# Fitting a minibinder to formiminotetrahydrofolate cyclodeaminase

How can a small protein cover greasy side chains when charged ones lie right beside them? That was the problem posed by this helical surface of formiminotetrahydrofolate cyclodeaminase from the Rhizobium/Agrobacterium group, where leucines and a phenylalanine sit among arginines, glutamates and a lysine.

Target sequence: MDLQDIDLKTMLAQIGRASPSISGSTAALVAGQLGIAMARMAFEVSHKRGSDTELVTERLDFLLAQIKKATEDDRVASMALIEAYHQNSSAADRKSVLIDATRAPLAAAHLLVELLELLDGDASKVASDVASDFDGGVELISAAFAAVMMAVESNLRDDDAQLIRARTQSSQSSLSVRAERTIQRLRQDRSK

Starting 64-residue binder: NELLEAIIRLADRMPDSIAFAFMLDVLDYFDKAGDPESYRRGIEYFKRRLPHLDDDFFDFQFGR

In silico complex, binder last:
């Protein structure tokens, strides 16, 4: 059953337990999707007030579709990793699963940074009476990025992950720099 | 391949953030369709289209 078919009550029950069926990184990405919806609300209301937000809303819908897919990919990959450790799988078997469990959240993290940069580029179009919805959305997206990067870092602590860590270091550094810069700009505009 | 050429024309007109997300969709499609030539050619195109992504990104995300 895909995440899109689960109601909120079921999702909370599948996360909030000692043996979850939805990982923390996947849960964080769902929170990021709620943040996107909040930003979308802000642009839709701003459009009703005469702001030219139709194009950014269309672009948000396209990014959201890809983030939904990346969230499902993360759910599958993170659960496979958890199962591999639960079964005490060999180091070789865990390596293949760890690659997938690193690819999925990094792809999601890239999408979240692209999203933050899009929001930064169109933030001035948001009407003042929905600025708090936009800002709240940005905070949820930022938290999703941070939590996803924490999951990558946690997964790469294994001694068997050293090659994967080396192969991904450049991407992790680039994403962190871009995210920090963009989030700081979005927060700074908020204080105006 | 006609489909890939049409995809390239679309991606040329996209902003970078949209082209990135489109790349993920396109490369997943060719991978699942079992079309390794279009997959490889797509990677070559997107390396040029999105030059802020380095070779380590492409090698890890789309390499084997």
């Amino acid at each position: 059953m895909d995440l899109q078919d689960i109601d909120l009550k079921t999702m909370l029950a599948q996360i909030g337990r000692a043996s979850p069926s939805i990982s923390g990184s996947t849960a964080a990405l769902v929170a990021g999707q709620l943040g996107i919806a909040m930003a979308r609300m802000a642009f839709e209301v701003s459009h009703k007030r005469g702001s030219d937000t139709e194009l950014v809303t269309e672009r948000l819908d396209f990014l959201l579709a890809q983030i939904k897919k990346a969230t499902e990919d993360d759910r599958v990959a993170s659960m496979a990793l958890i199962e591999a450790y639960h079964q005490n799988s060999s180091a070789a078997d865990r390596k293949s699963v760890l690659i997938d469990a690193t690819r999925a959240p990094l792809a999601a993290a890239h999408l979240l940074v692209e999203l933050l940069e899009l929001l930064d580029g169109d933030a001035s179009k948001v009407a003042s009476d929905v600025a708090s919805d936009f800002d709240g959305g940005v905070e949820l997206i930022s938290a999703a990025f941070a939590a996803v990067m924490m999951a990558v870092e946690s997964n790469l602590r294994d001694d068997d992950a050293q090659l994967i860590r080396a192969r991904t270091q450049s991407s992790q550094s680039s994403l962190s720099v871009r995210a920090e810069r963009t989030i700081q700009r979005l927060r700074q505009d908020r204080s105006k | 391949n006609e489909l890939l050429e049409a995809i390239i024309r679309l991606a040329d007109r996209m902003p970078d953030s949209i082209a990135f997300a489109f790349m993920l969709d396109v490369l997943d499609y060719f991978d699942k369709a079992g079309d390794p030539e279009s997959y490889r050619r797509g990677i070559e195109y997107f390396k040029r289209r999105l030059p802020h992504l380095d070779d380590d990104f492409f090698d890890f995300q789309f390499g084997r």

Every structure and binding outcome here was a computational estimate, and none was measured. Each trial made substitutions in the parent, meaning the best binder up to that point.

## 1. D54Y and F57N

With D54Y and F57N, the binder came out far behind in the prediction. Its loop residue Asp54 had hydrogen-bonded to target Ser170, and Phe57 in its fourth helix had rested against target His110. The variant could not be placed reliably, and either substitution might have been responsible.

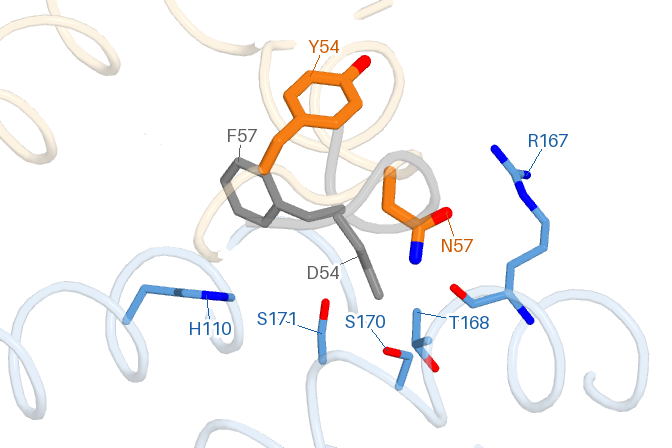
F57N and D54Y are overlaid on the parent's pose near His110 and Ser170, with old side chains gray, new ones orange and target residues blue. The close-ups each come from a single predicted structure, whose polar contacts are dashed; the discussion ignores those that don't recur across predictions.

## 2. M14E and L53V

M14E with L53V ranked higher and became the parent. In the binder's loops, Met14 had lacked a lasting partner, whereas Glu14 formed a salt bridge with target Arg59. Val53 only grazed the target, but neighboring His52 and Asp54 gained packing with target Arg178 and Ser170/Ser171, respectively. Both the charge pair and the closer loop may have helped.

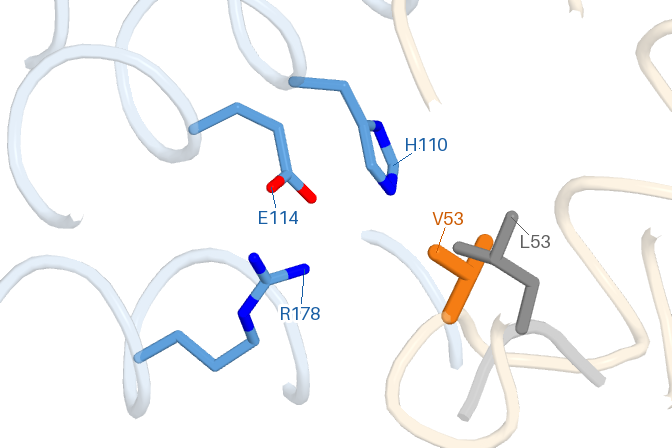
L53V is shown beside target His110, Glu114 and Arg178.

## 3. F22L and L24Q

F22L and L24Q left the ranking about level, so the parent stayed. In the binder's second helix, Leu22 kept the contact that phenylalanine had made with target Phe62. Polar Gln24 gave up leucine's contact with target Leu111 and merely brushed Ala107, at no evident net cost.

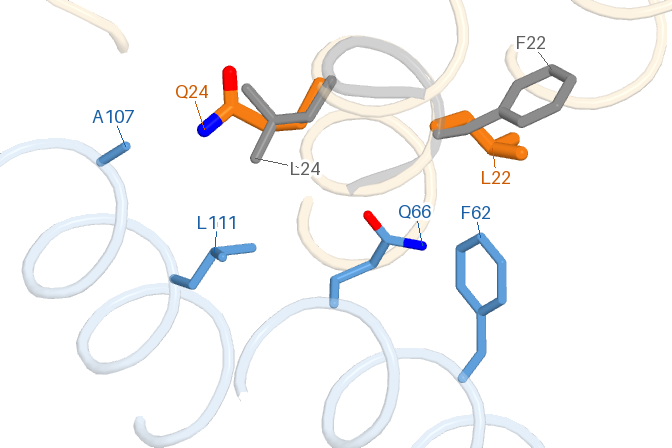
F22L and L24Q appear with target Phe62, Gln66, Ala107 and Leu111.

## 4. S17K and Q61D

The pair S17K and Q61D ranked far lower. Binder Ser17 had nestled against target Glu114. The longer lysine reached a salt bridge with target Asp122 but also approached the like charge of Arg59, and the binder shifted. Meanwhile, binder Asp61 lost glutamine's packing and hydrogen bonding with target Arg103. The new salt bridge apparently could not offset these disturbances.

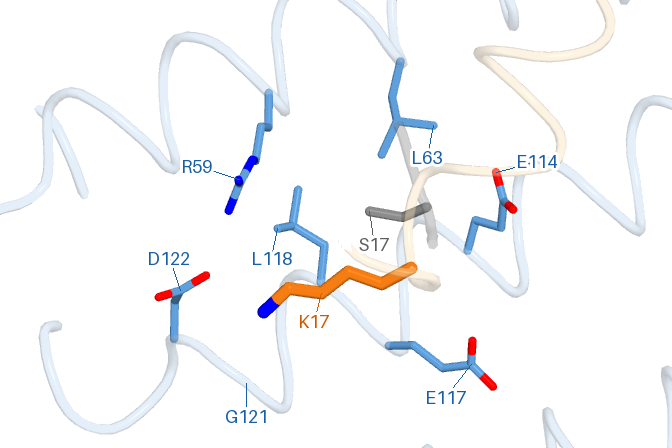
S17K is shown among target Arg59, Glu114, Glu117, Leu118 and Asp122.

## 5. I8K, S17A and Y39K

Together, I8K, S17A and Y39K came out ahead in the prediction and were carried forward. Binder positions 8 and 39, in the first and third helices, stayed clear of the target. Ala17 kept target Glu114 and added Leu63, a plausible fit for a small nonpolar group. Binder Pro15 also gained target Leu118, and binder Asp25 formed a salt bridge with target Lys69. No substitution could be credited alone.

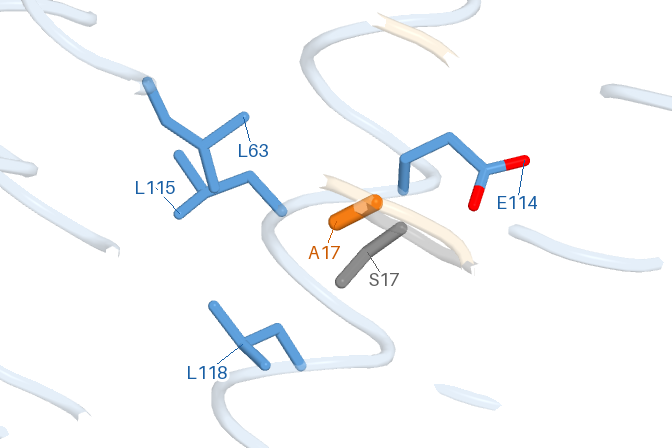
S17A appears with target Leu63, Glu114, Leu115 and Leu118.

## 6. A21M, D56S and G63Y

A21M, D56S and G63Y fell far behind the parent. Binder Ala21 had sat against target Phe62 and Gln66, Asp56 against target Ser170, and the backbone of Gly63 had hydrogen-bonded to target Arg103. No dependable complex emerged. Crowding where alanine or glycine had been was one possible cause.

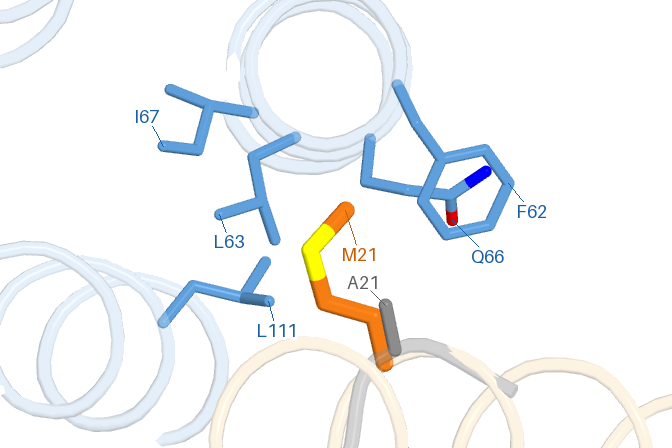
A21M is overlaid on the parent's pose near target Phe62, Leu63 and Gln66.

## 7. P15K, A17V and I18T

The prediction put P15K, A17V and I18T far behind. Binder Lys15 lost proline's contact with target Leu118 and only skimmed Arg59. Val17 traded target Leu63 and Glu114 for Leu118, while the smaller, polar Thr18 lost target Phe62. Despite new backbone hydrogen bonds to target Glu114, the nonpolar fit at the start of the second helix seemed to have suffered.

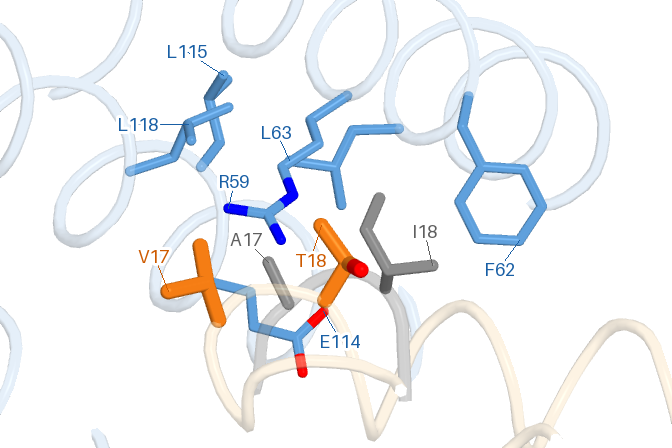
I18T and A17V are shown with target Arg59, Phe62, Leu63, Glu114 and Leu118.

## 8. D16N and D25R

D16N with D25R ranked about even and was not kept. Binder Asn16 removed a negative charge beside target Glu114. Binder Arg25, however, surrendered aspartate's hydrogen bond to target Gln66 and salt bridge to Lys69, leaning on Phe62 instead. A gain and a loss may have cancelled.

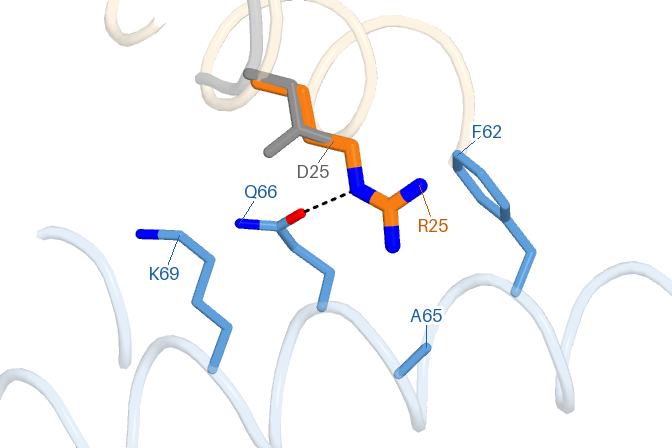
D25R appears beside target Phe62, Gln66 and Lys69.

## 9. D54N and F60Y

A much lower ranking followed D54N and F60Y. Binder Phe60 had occupied a pocket formed by target Ile99, Thr102, Arg103, Ile164, Arg167 and Thr168. Tyrosine added hydrogen bonds to the target backbone but lost Arg167 and Thr168, suggesting that its hydroxyl reseated the ring. Binder Asn54 still hydrogen-bonded to target Ser170 but lost its packing there and at Ser171, so blame remained uncertain.

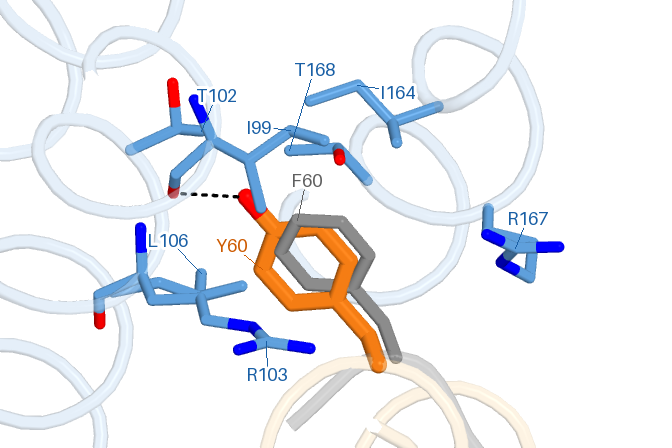
F60Y is shown among target Ile99, Thr102, Arg103, Leu106, Ile164, Arg167 and Thr168.

## 10. H52R and Q61M

H52R and Q61M made little difference to the ranking, and the parent stood. Binder Arg52 exchanged histidine's hydrogen bond to target Glu114 for a salt bridge with Glu117, while lying against the similarly charged Arg178. Binder Met61 lost glutamine's hydrogen bonds but stayed against target Arg103, hinting that packing there could suffice.

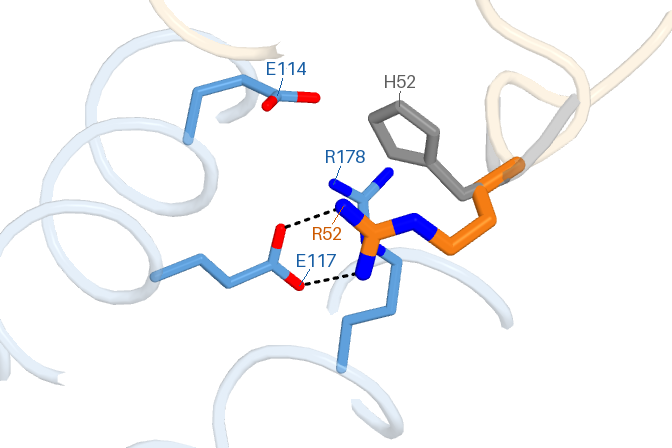
H52R appears with target Glu114, Glu117 and Arg178.

## 11. E14K, D28A and D59Y

Combining E14K, D28A and D59Y ranked far lower. Binder Asp28 and Asp59 had made only glancing contact with target Lys69 and Arg167, while Glu14 had paired with target Arg59. The variant's position was unresolved, but removing acids beside basic residues, and reversing one charge, plausibly hurt.

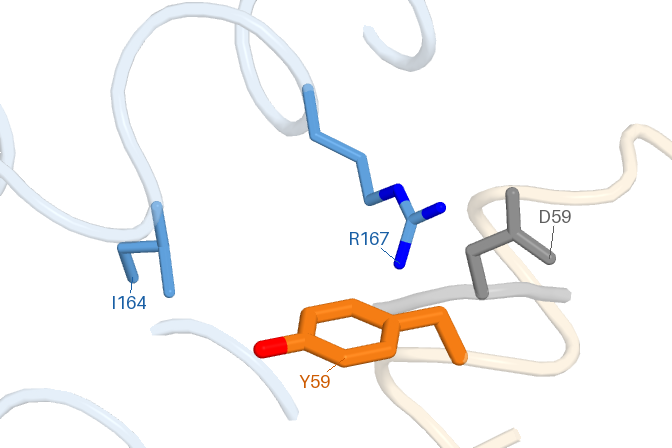
D59Y is shown near target Ile164 and Arg167.

## 12. P15I and R64D

P15I with R64D came out far behind in the prediction. Binder Pro15 had lain against target Arg59 and Leu118, and the binder's terminal Arg64 near the like charge of target Arg103. Although aspartate should have eased that repulsion, no trustworthy placement was found. Losing proline's rigidity might have mattered, but the contacts did not settle it.

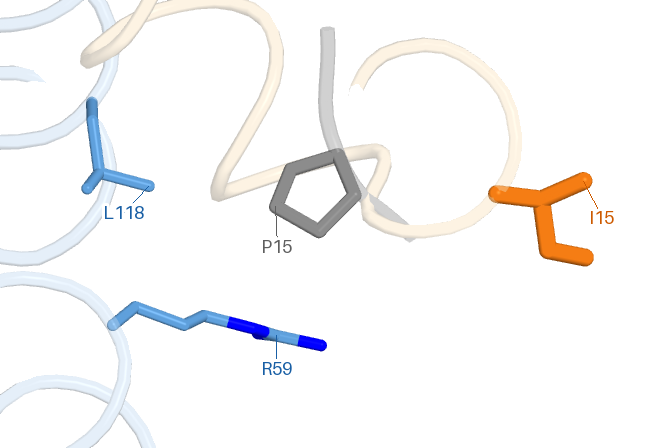
P15I is overlaid on the parent's pose beside target Arg59 and Leu118.

## 13. F20R and F60M

The variant carrying F20R and F60M ranked much lower. Binder Phe20 had covered target His110, Leu111 and Glu114, while Phe60 had filled the pocket beside target Arg103. The binding arrangement became uncertain, perhaps because flexible chains, one of them charged, could not replace broad nonpolar rings.

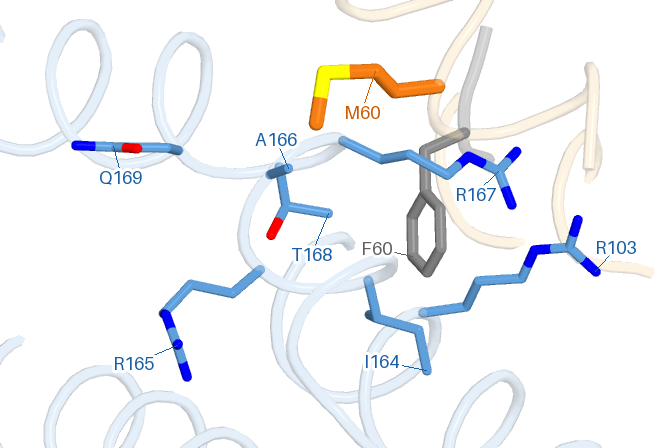
F60M is overlaid on the parent's pose near target Arg103, Ile164, Arg167 and Thr168.

## 14. A21Q and H52Q

Two glutamines, A21Q and H52Q, left the design far behind, with no convincing placement. Binder His52 had linked target Glu114 and Arg178, and Ala21 had fitted against target Phe62 and Gln66. As with methionine earlier, a longer chain at position 21 may have lacked room, though neither was tested alone.

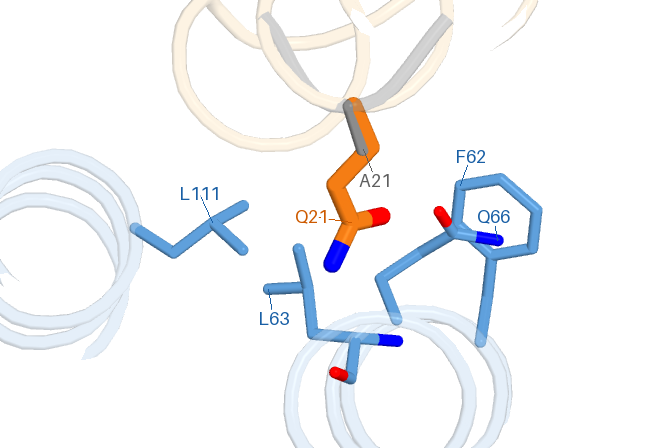
A21Q is overlaid on the parent's pose near target Phe62, Leu63, Gln66 and Leu111.

## 15. Q61R and R64F

Q61R and R64F ranked far below the parent. Binder Arg61 abandoned glutamine's contacts with target Arg103, possibly through charge repulsion, and just reached Ala107. Phe64 found no lasting partner. Binder Asp54 also let go of target Ser170 and Ser171, so the disruption appeared to extend beyond the tail.

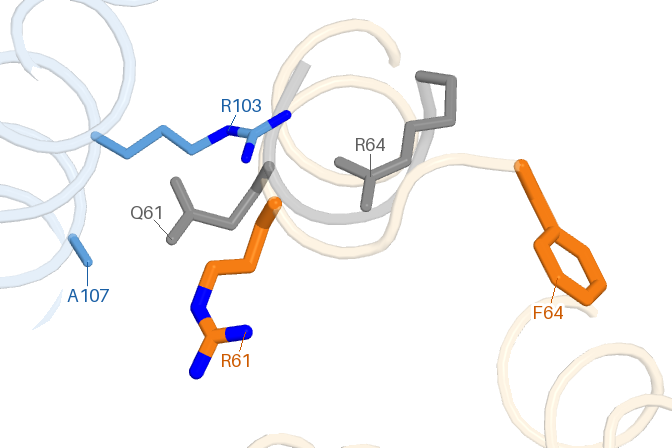
Q61R and R64F appear with target Arg103 and Ala107.

## 16. F20Y and Q61D

In the prediction, F20Y plus Q61D came out far behind and could not be positioned with confidence. Tyrosine added a hydroxyl to the binder ring that had covered target Leu111, and aspartate replaced the glutamine that had held target Arg103. Q61D had now featured in two large setbacks, making it a suspect without clearing Tyr20.

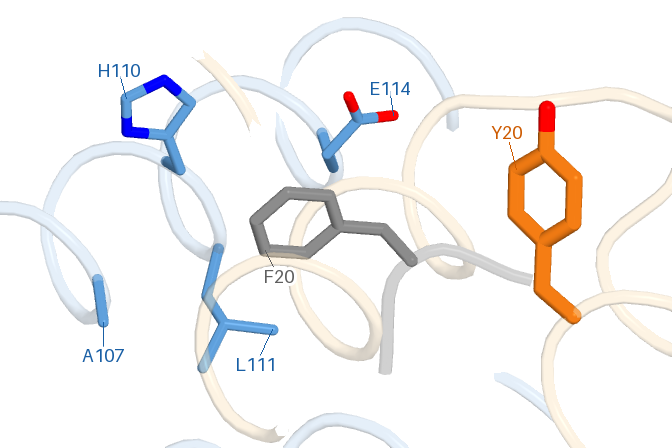
F20Y is overlaid on the parent's pose among target Ala107, His110, Leu111 and Glu114.

## 17. D16N and F22L

D16N and F22L ranked higher, giving a new parent. Binder Asn16 again removed the charge beside target Glu114, Leu22 maintained contact with target Phe62, and binder Ala17 gained target Leu118. Relieved repulsion was a reasonable explanation, though unproven. Each substitution had previously appeared in a neutral pair, whose other member may have masked a benefit.

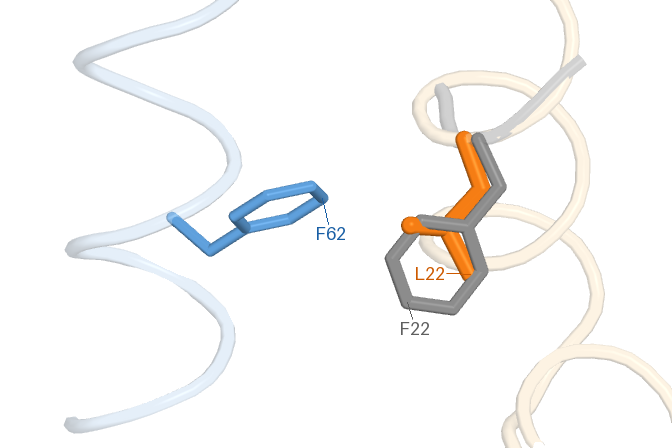
F22L is shown against target Phe62.

## 18. D25E and F60G

With D25E and F60G, the design ranked far lower and had no well-defined placement. Glutamate preserved the charge with which binder Asp25 had met target Lys69, though on a longer chain. Glycine removed the ring that had filled the pocket between target Ile99 and Ile164, probably the greater injury.

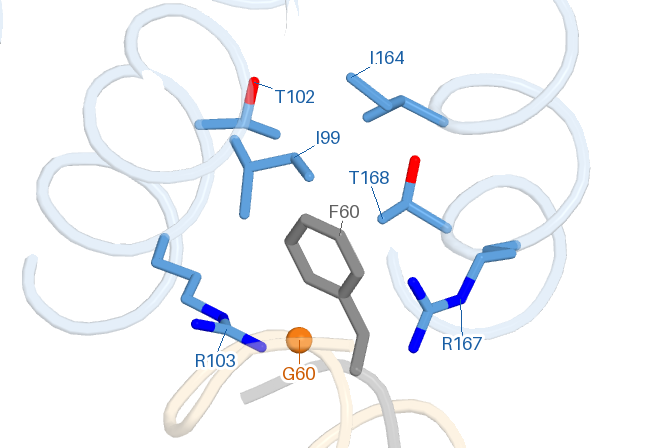
F60G is overlaid on the parent's pose among target Ile99, Thr102, Arg103, Ile164, Arg167 and Thr168.

## The resulting design and what the target favored

The best design came from trial 17 and carried I8K, M14E, D16N, S17A, F22L, Y39K and L53V. It ranked far above the start, with a confidently predicted interface.

Final sequence: NELLEAIKRLADREPNAIAFALMLDVLDYFDKAGDPESKRRGIEYFKRRLPHVDDDFFDFQFGR

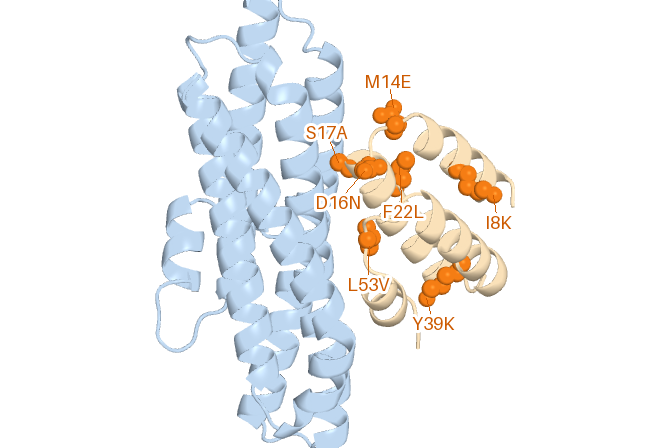
The whole final complex shows the target in pale blue, the binder in pale orange and side chains that differ from the start as orange spheres.

The predictions favored a close nonpolar fit along the binder's second helix and the loop entering it. Pro15, Ile18 and Phe20 covered target Leu118, Phe62 and Leu111, respectively, with small alanines at 17 and 21 and leucine sufficient at 22. At the other end, binder Phe60 filled the pocket beside target Arg103, supported by glutamine, or possibly methionine, at 61.

Around these contacts, the preferred binder offered acids at 14 for target Arg59 and at 25 and 28 for target Lys69. It kept neutral Asn16 beside target Glu114, and Asp54 against target Ser170.

Because substitutions always came in groups, the cautions were inferences. The predictions argued against enlarging binder positions 17 or 21, replacing Pro15, Phe20 or Phe60, even with tyrosine for the phenylalanines, and putting a charge of either sign at 61.